# Fitting a nanobody to a RelE/ParE family toxin

How can a binder cover greasy side chains when polar and charged groups sit right beside them? That is the problem posed by a mostly helical site on the type II toxin-antitoxin system RelE/ParE family toxin of *Clostridium perfringens*.

Target sequence: MKLEITSTAIMHLSEISAYYANNVTKDKAREVILGITDSLNILKEFPMLGRAIPYVEGYRGHLCYKNYIAIYKVANDVIYVYGIFNCKQDYTSILKNLLSKTKN

Starting nanobody: EVQLVESGGGLVQTGGSLRLSCTASGSIFNFRLMGWYRQVPGTQYELVAGIFSGGTTKYEDSVKGRFTISRDNAKNTLYLQMNSLKPEDTGMYYCAGFDRDTQDFSWGQGTQVTVSS

Predicted starting complex, target first:
């Protein structure tokens, strides 16, 4: 199954990369990003591995690389990754707000 | 691995202009996002301007109307035109890109921009 990382998720990854570059090193930032993207690739074989998100219909959450959760949906044999959040964030509220604005 | 090299930084007076360049050692066609990040002394790394492979741009609020991101795919080069520079724009500017095939960010080494009052 194909994996598509959306523009929004790429922006989230860029923020995570900057966070580690600021607080640790650029090498750590690269390690974290590769850890997250490698974990996303697992979904190609196990697209239902993530748990359904109770209040956001059709979206699943996949815990990846320590403290991050990938928010994704499976449609037409494609896994669409819509966001990468820290597990401690209120990502459900953030996701609901983003989806209400885009209508898609 | 695609290497990114920034140039065009320097010292400039308030109100002045600079054009930053970021040259890639390979094709930039594969970058889903390329952008300029800066670290202003005493602050965090921030995305200043980004351009997606489809051409859509995004700017930090403080630089909108003053900075313009562009790219030349034939020259494998990303540009940042910085106009109406302010002392708060002083910082180290980094080029970065997210490669669609490797699913990883490439970062340049940075170029210093210093805006004097």

All structures and binding effects here are computed, and would need experiments to confirm them. Each trial mutates the parent sequence, the best design so far. Numbering is sequential along each chain, and residues are the nanobody's unless marked as the target's.

## 1. What do Q103→R and S106→D do?

The variant ranks lower. The mutations put opposite charges into CDR3, but neither design has a reliably modelled complex, so contacts cannot explain the result.

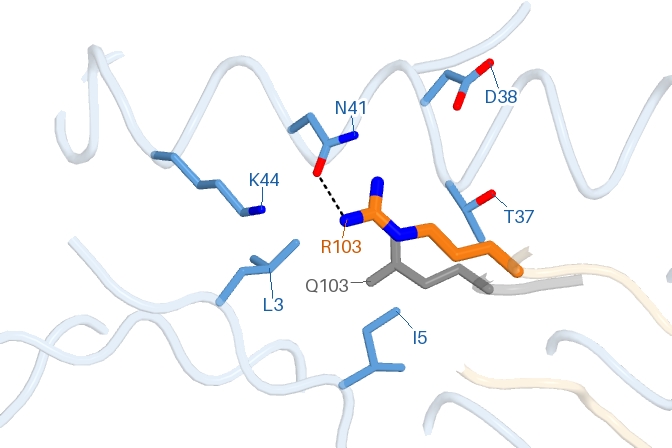
Q103→R near target T37, D38 and N41, with the old side chain gray, the new one orange and target residues blue. These views use one predicted model apiece and draw its polar contacts as dashes; a bond that most other predictions lack is treated as absent in the text.

## 2. How do F52→Y and F105→R fare?

The calculation disfavors them. CDR2 gains a hydroxyl and CDR3 trades a ring for a charge, with the binding geometry still uncertain.

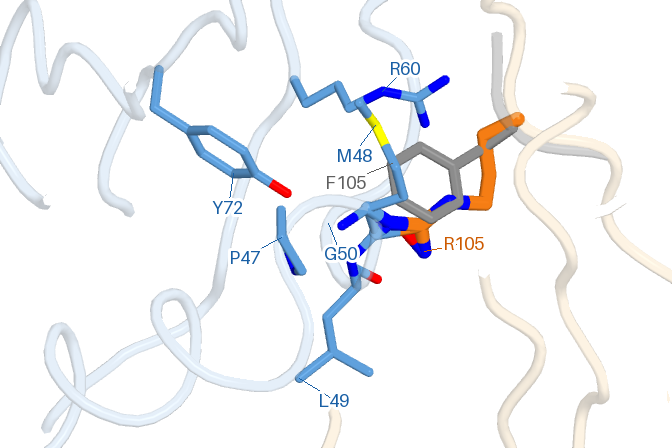
F105→R near target P47, M48 and L49, with the old binder overlaid on the new pose.

## 3. What follows from D104→K and F105→W?

A weaker binder is expected. Reversing a CDR3 charge and enlarging the neighboring ring yields no dependable complex to interpret.

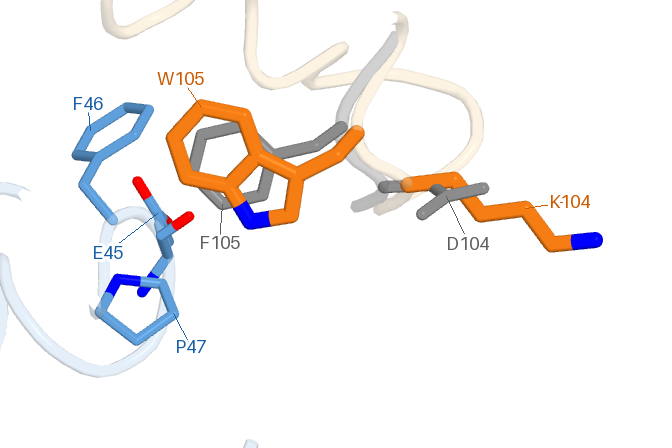
D104→K and F105→W near target E45, F46 and P47, with the old binder overlaid on the new pose.

## 4. What if F52→Y accompanies F105→I?

This pair also ranks lower. Isoleucine keeps position 105 hydrophobic, but the placement remains unsettled and neither mutation can be blamed alone.

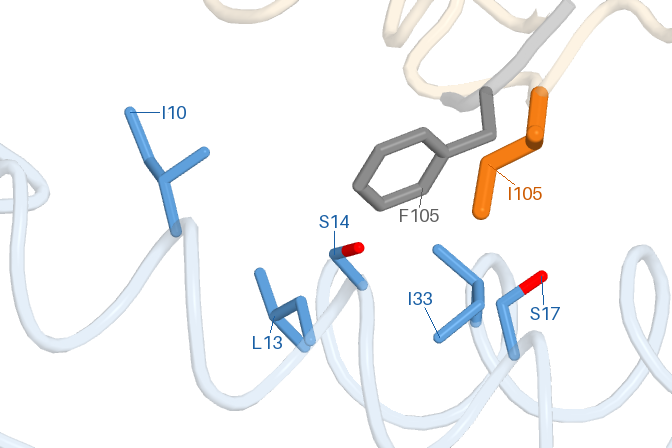
F105→I near target L13, S14, S17 and I33.

## 5. Where do L33→E, F52→L and F98→I rank?

They rank lower, so the starting nanobody remains the parent sequence. CDR1 gains an acid and two rings become aliphatic, again without trustworthy contacts.

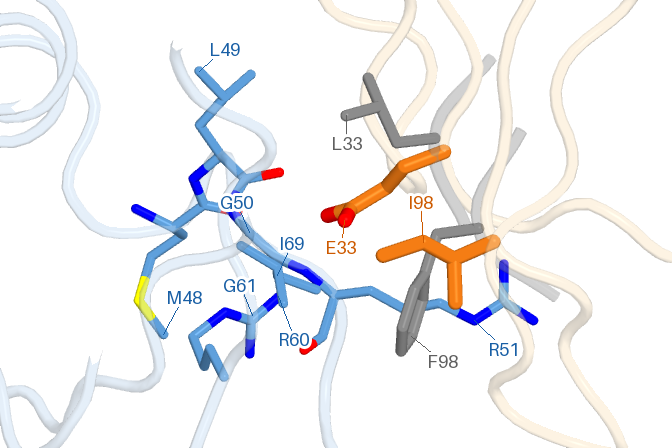
L33→E and F98→I near target M48, R51 and R60, with the old binder overlaid on the new pose.

## 6. What do R32→L, F98→L and D101→E change?

The variant is expected to be a far stronger binder and becomes the parent sequence. A well-defined complex appears. L32 in CDR1 rests against target I10, while in CDR3, L98 grazes target I10, L13 and I33, and E101 makes no lasting contact. Shedding a charge and a bulky ring may let the loops settle onto this hydrophobic patch, though their contributions cannot be separated.

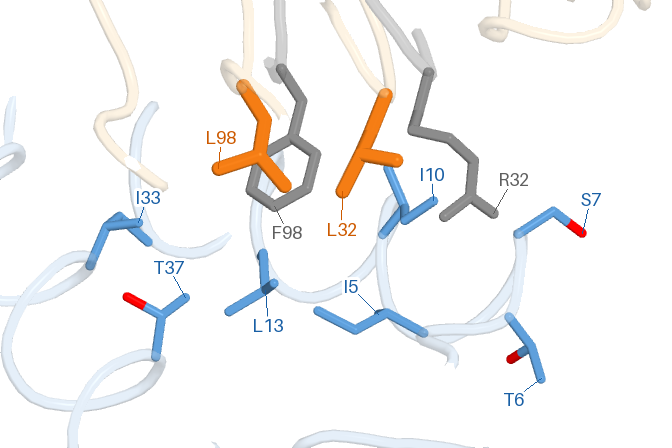
R32→L and F98→L near target I10, L13 and I33.

## 7. How do Q103→Y and D104→L fare?

They rank far lower. In CDR3, Y103 still meets target T37 but lacks glutamine's hydrogen bond to target N41. L104 stays against target R30, losing aspartate's salt bridge to it and the contact with target L34. Lost polar pairing or a poorer fit could be responsible.

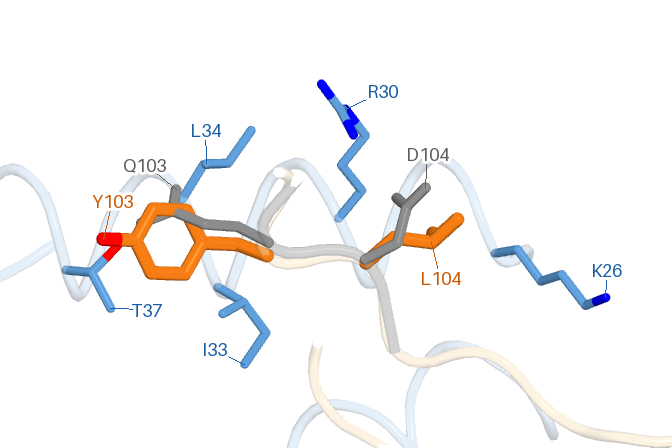
Q103→Y and D104→L near target R30, L34 and T37, with the old binder overlaid on the new pose.

## 8. What does L33→F do?

The calculation favors this mutation, and it is kept. Leucine at this CDR1 position touched target I10, whereas phenylalanine reaches both I10 and M11. The ring's broader hydrophobic coverage apparently outweighs the loss of packing between L32 and target I10, and between L47 and target M11.

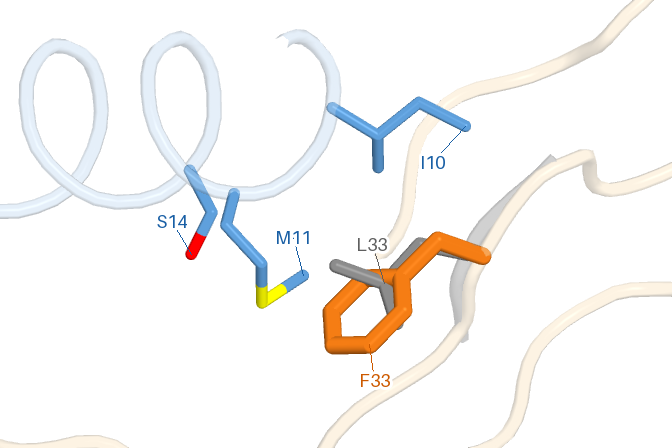
L33→F near target I10, M11 and S14.

## 9. What follows from L98→E, D104→N and F105→R?

A far weaker binder is expected, and the complex becomes uncertain. L98 had bordered hydrophobic side chains, D104 had paired with target R30, and F105 had lain against target S14, S17 and I33. Burying charges at 98 and 105 is plausibly costly, and asparagine cannot form the salt bridge.

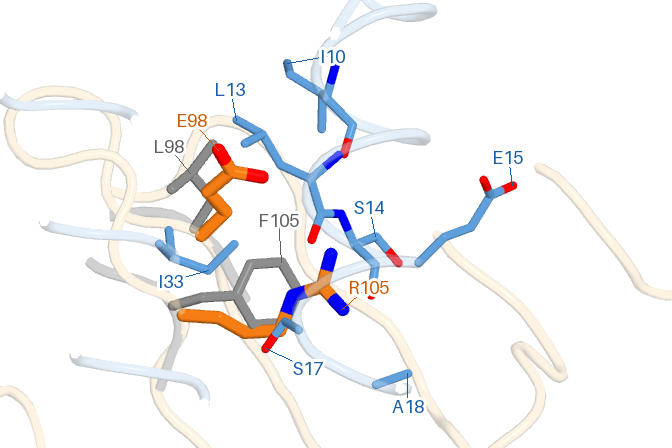
L98→E and F105→R near target L13, S17 and I33, with the variant overlaid on the earlier pose.

## 10. Where do T102→P and F105→L rank?

They rank far lower, with no reliable placement. T102 only brushed target L34, but proline may distort the CDR3 backbone. Leucine also lacks the flat face that F105 offered to target S14, S17 and I33. Either change could account for the drop.

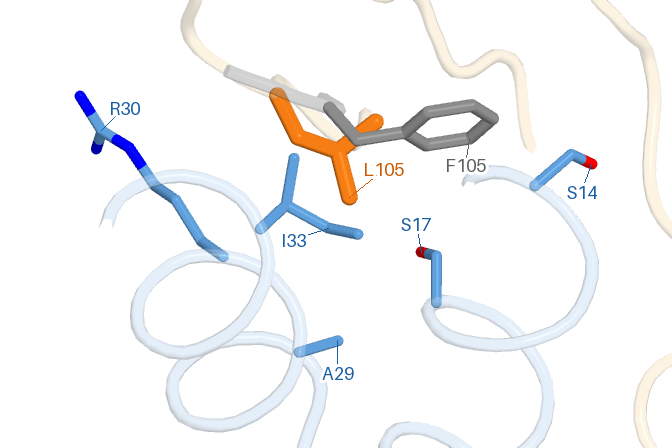
F105→L near target S14, S17 and I33.

## 11. What does D104→T change?

The ranking is about the same, and the parent sequence stays. Threonine keeps the packing against target R30 and L34 while giving up the salt bridge, which suggests that a negative charge here is dispensable.

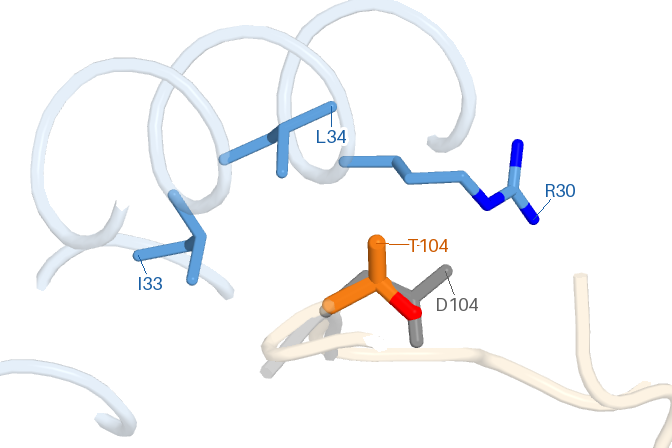
D104→T near target R30, I33 and L34.

## 12. How does F52→N fare?

It is strongly disfavored by the calculation. The CDR2 ring covered target S7, I10 and M11, and with asparagine the nanobody no longer docks convincingly. A small polar amide probably cannot replace that largely hydrophobic contact.

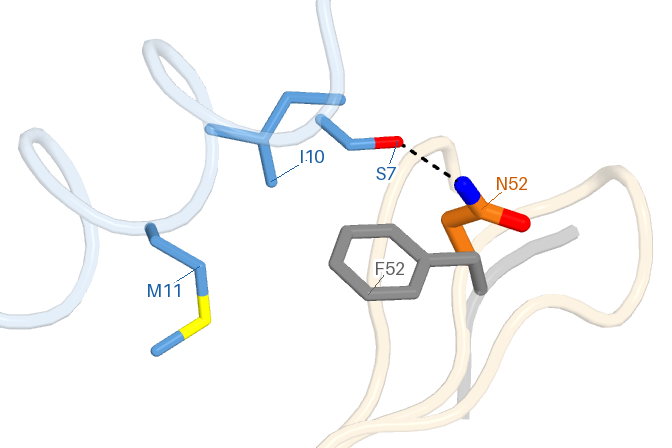
F52→N near target S7, I10 and M11.

## 13. What if Q103→R accompanies D104→T?

The pair ranks higher, and both mutations enter the parent sequence. R103 keeps the packing against target T37 and exchanges the hydrogen bond to target N41 for a backbone hydrogen bond to target T37 and a salt bridge with target D38. T104 still lies against target R30 and L34.

Because D104→T alone was neutral, arginine probably supplies the gain. Context seems to matter, since Q103→R ranked lower when paired with S106→D in the starting nanobody.

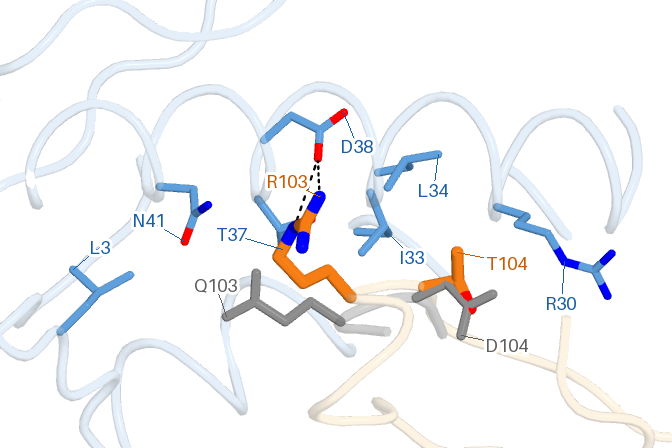
Q103→R and D104→T near target R30, L34, T37 and D38.

## 14. What do F33→M, L98→V and S106→G do?

The result is expected to be a far weaker binder, and its position on the target is unresolved. Methionine removes the ring covering target I10 and M11, while valine shortens a side chain that only just reached the target. S106 had no stable contact, but glycine may loosen CDR3.

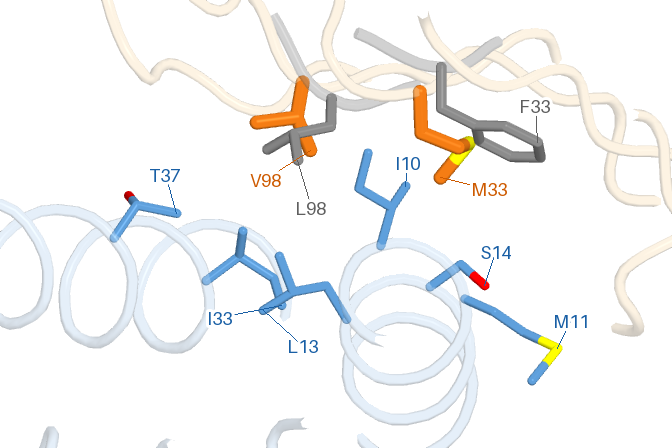
F33→M and L98→V near target I10, M11 and L13.

## 15. How do L98→F and T104→S fare?

The calculation strongly disfavors them. F98 presses against target I5, L13 and T37, where leucine made only light contacts. S104 replaces packing against target R30 with a hydrogen bond and still meets target L34. Further contacts appear, including a hydrogen bond from Q44 to target N23. These gains do not explain the drop, although the larger ring might shift the interface unfavorably.

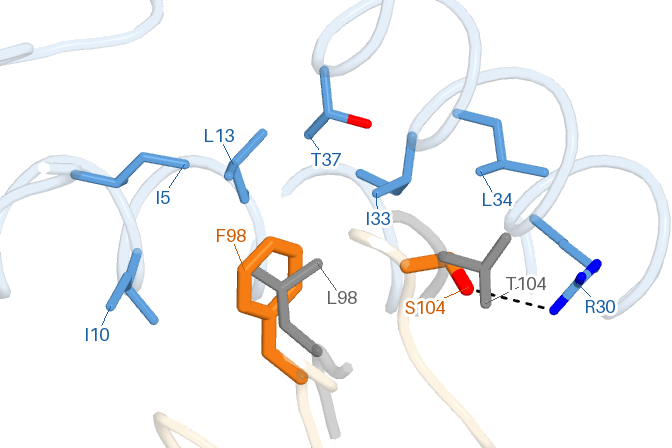
L98→F and T104→S near target I5, L13, R30 and T37.

## 16. Where do L32→M, F33→L and F52→M rank?

They rank far lower. M32 sits more firmly against target I5 and I10, positions 33 and 52 keep their partners, and L47 regains target M11. The contacts offer no clear cause, but rigid rings may fit this patch better than flexible chains do.

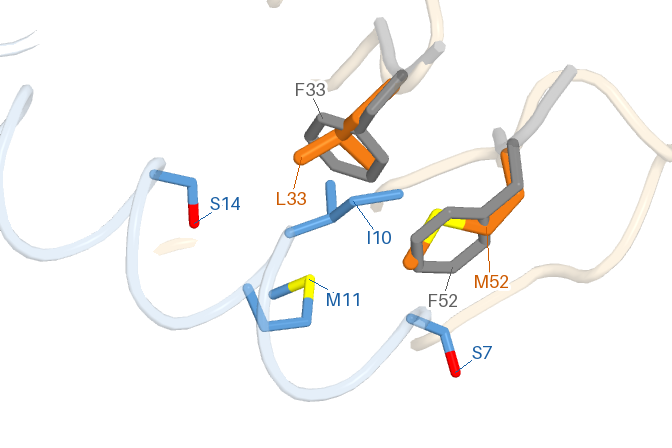
F33→L and F52→M near target S7, I10 and M11.

## 17. What does T56→S do?

The ranking is essentially unchanged, and the mutation is not kept. Neither side chain at this CDR2 position engages the target steadily, so the methyl group seems to matter little.

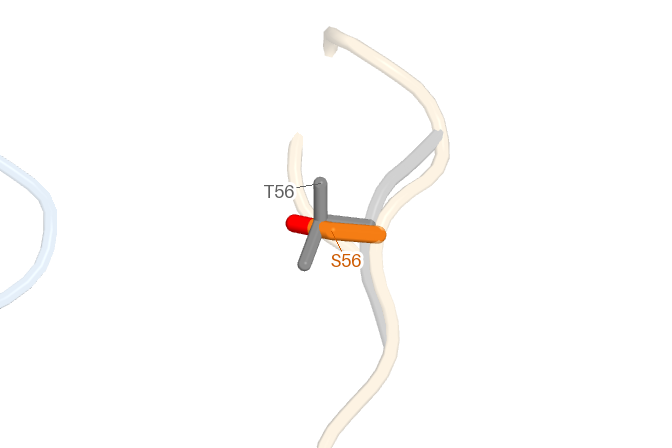
T56→S, with no target residue close enough to draw.

## 18. What follows from L98→E, T102→Y and R103→K?

A far weaker binder is expected, with no dependable complex. As in trial 9, glutamate replaces a leucine facing target I10, L13 and I33, a likely mismatch. Tyrosine adds bulk near target L34, and lysine may not reproduce arginine's geometry with target D38.

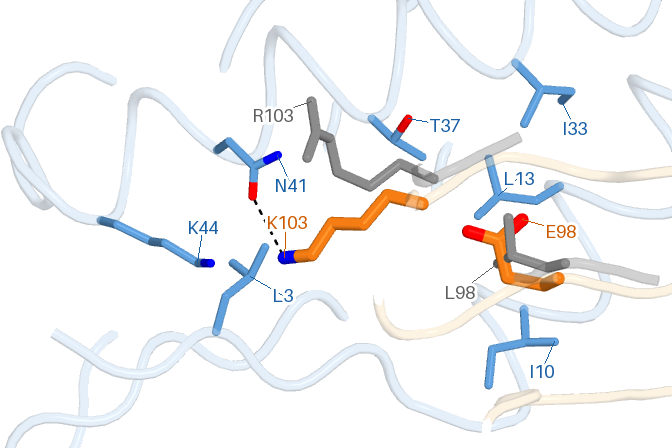
L98→E and R103→K near target I10, L13, T37 and N41.

## 19. How do F33→L, L98→F and R103→L fare?

They are strongly disfavored. L33 loses target M11, and L103 keeps its contacts with target T37 but cannot pair with target D38. F98 packs against target I10 and L13, and other contacts form, including Y37 with target A18. These additions apparently fail to offset the lost ring and charge, or F98 may itself be harmful.

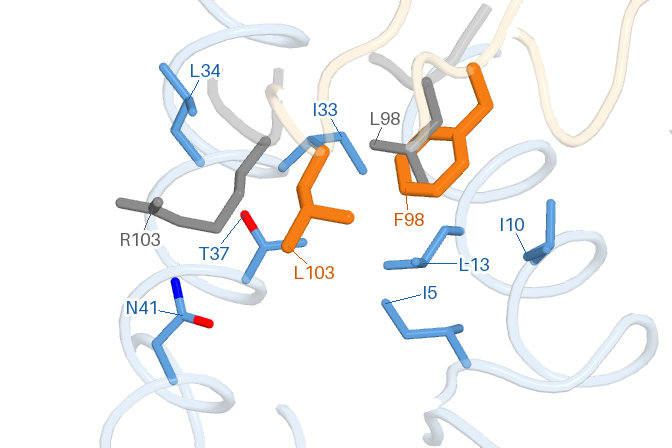
L98→F and R103→L near target I10, L13 and T37.

## The resulting design

The best design comes from trial 13 and ranks far above the start. It carries R32→L, L33→F, F98→L, D101→E, Q103→R and D104→T, and its interface is predicted with confidence.

Final sequence: EVQLVESGGGLVQTGGSLRLSCTASGSIFNFLFMGWYRQVPGTQYELVAGIFSGGTTKYEDSVKGRFTISRDNAKNTLYLQMNSLKPEDTGMYYCAGLDRETRTFSWGQGTQVTVSS

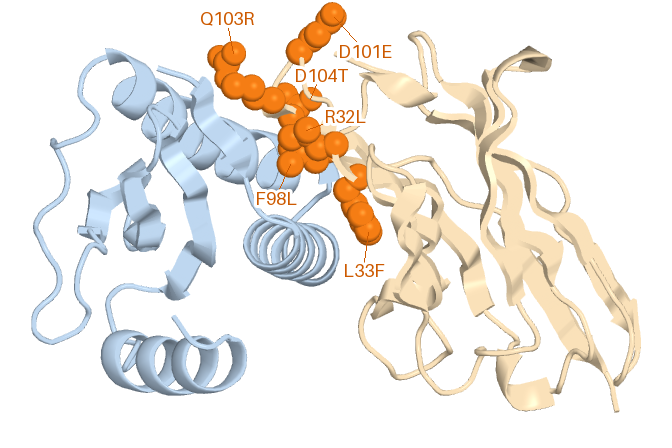
The final complex, with the target pale blue, the nanobody pale orange and the mutated side chains as orange spheres.

## What this target wants from a binder

The predictions favor phenylalanine at 33 and 52 over target I10 and M11, each supported by a single mutation. In CDR3 they favor arginine at 103, opposite target D38, and accept either aspartate or threonine at 104. Leucine at 32 and 98 and phenylalanine at 105 also appear suitable, though that evidence comes from combined mutations.

The unmutated framework completes the modelled interface. Y37 and W107 hydrogen-bond to target S14 and S17 respectively, Q39 and Q44 bond to target N22, and Y45 covers target A18, A21 and N22.

The calculation disfavors a small polar residue at 52, along with combinations that put charge at 98 or 105, restore the ring at 98, remove the rings at 33, 52 or 105, or introduce proline at 102 or glycine at 106. Extra contacts alone do not ensure a higher ranking: the favored design sets aromatic faces on the hydrophobic patch and a positive charge beside target D38.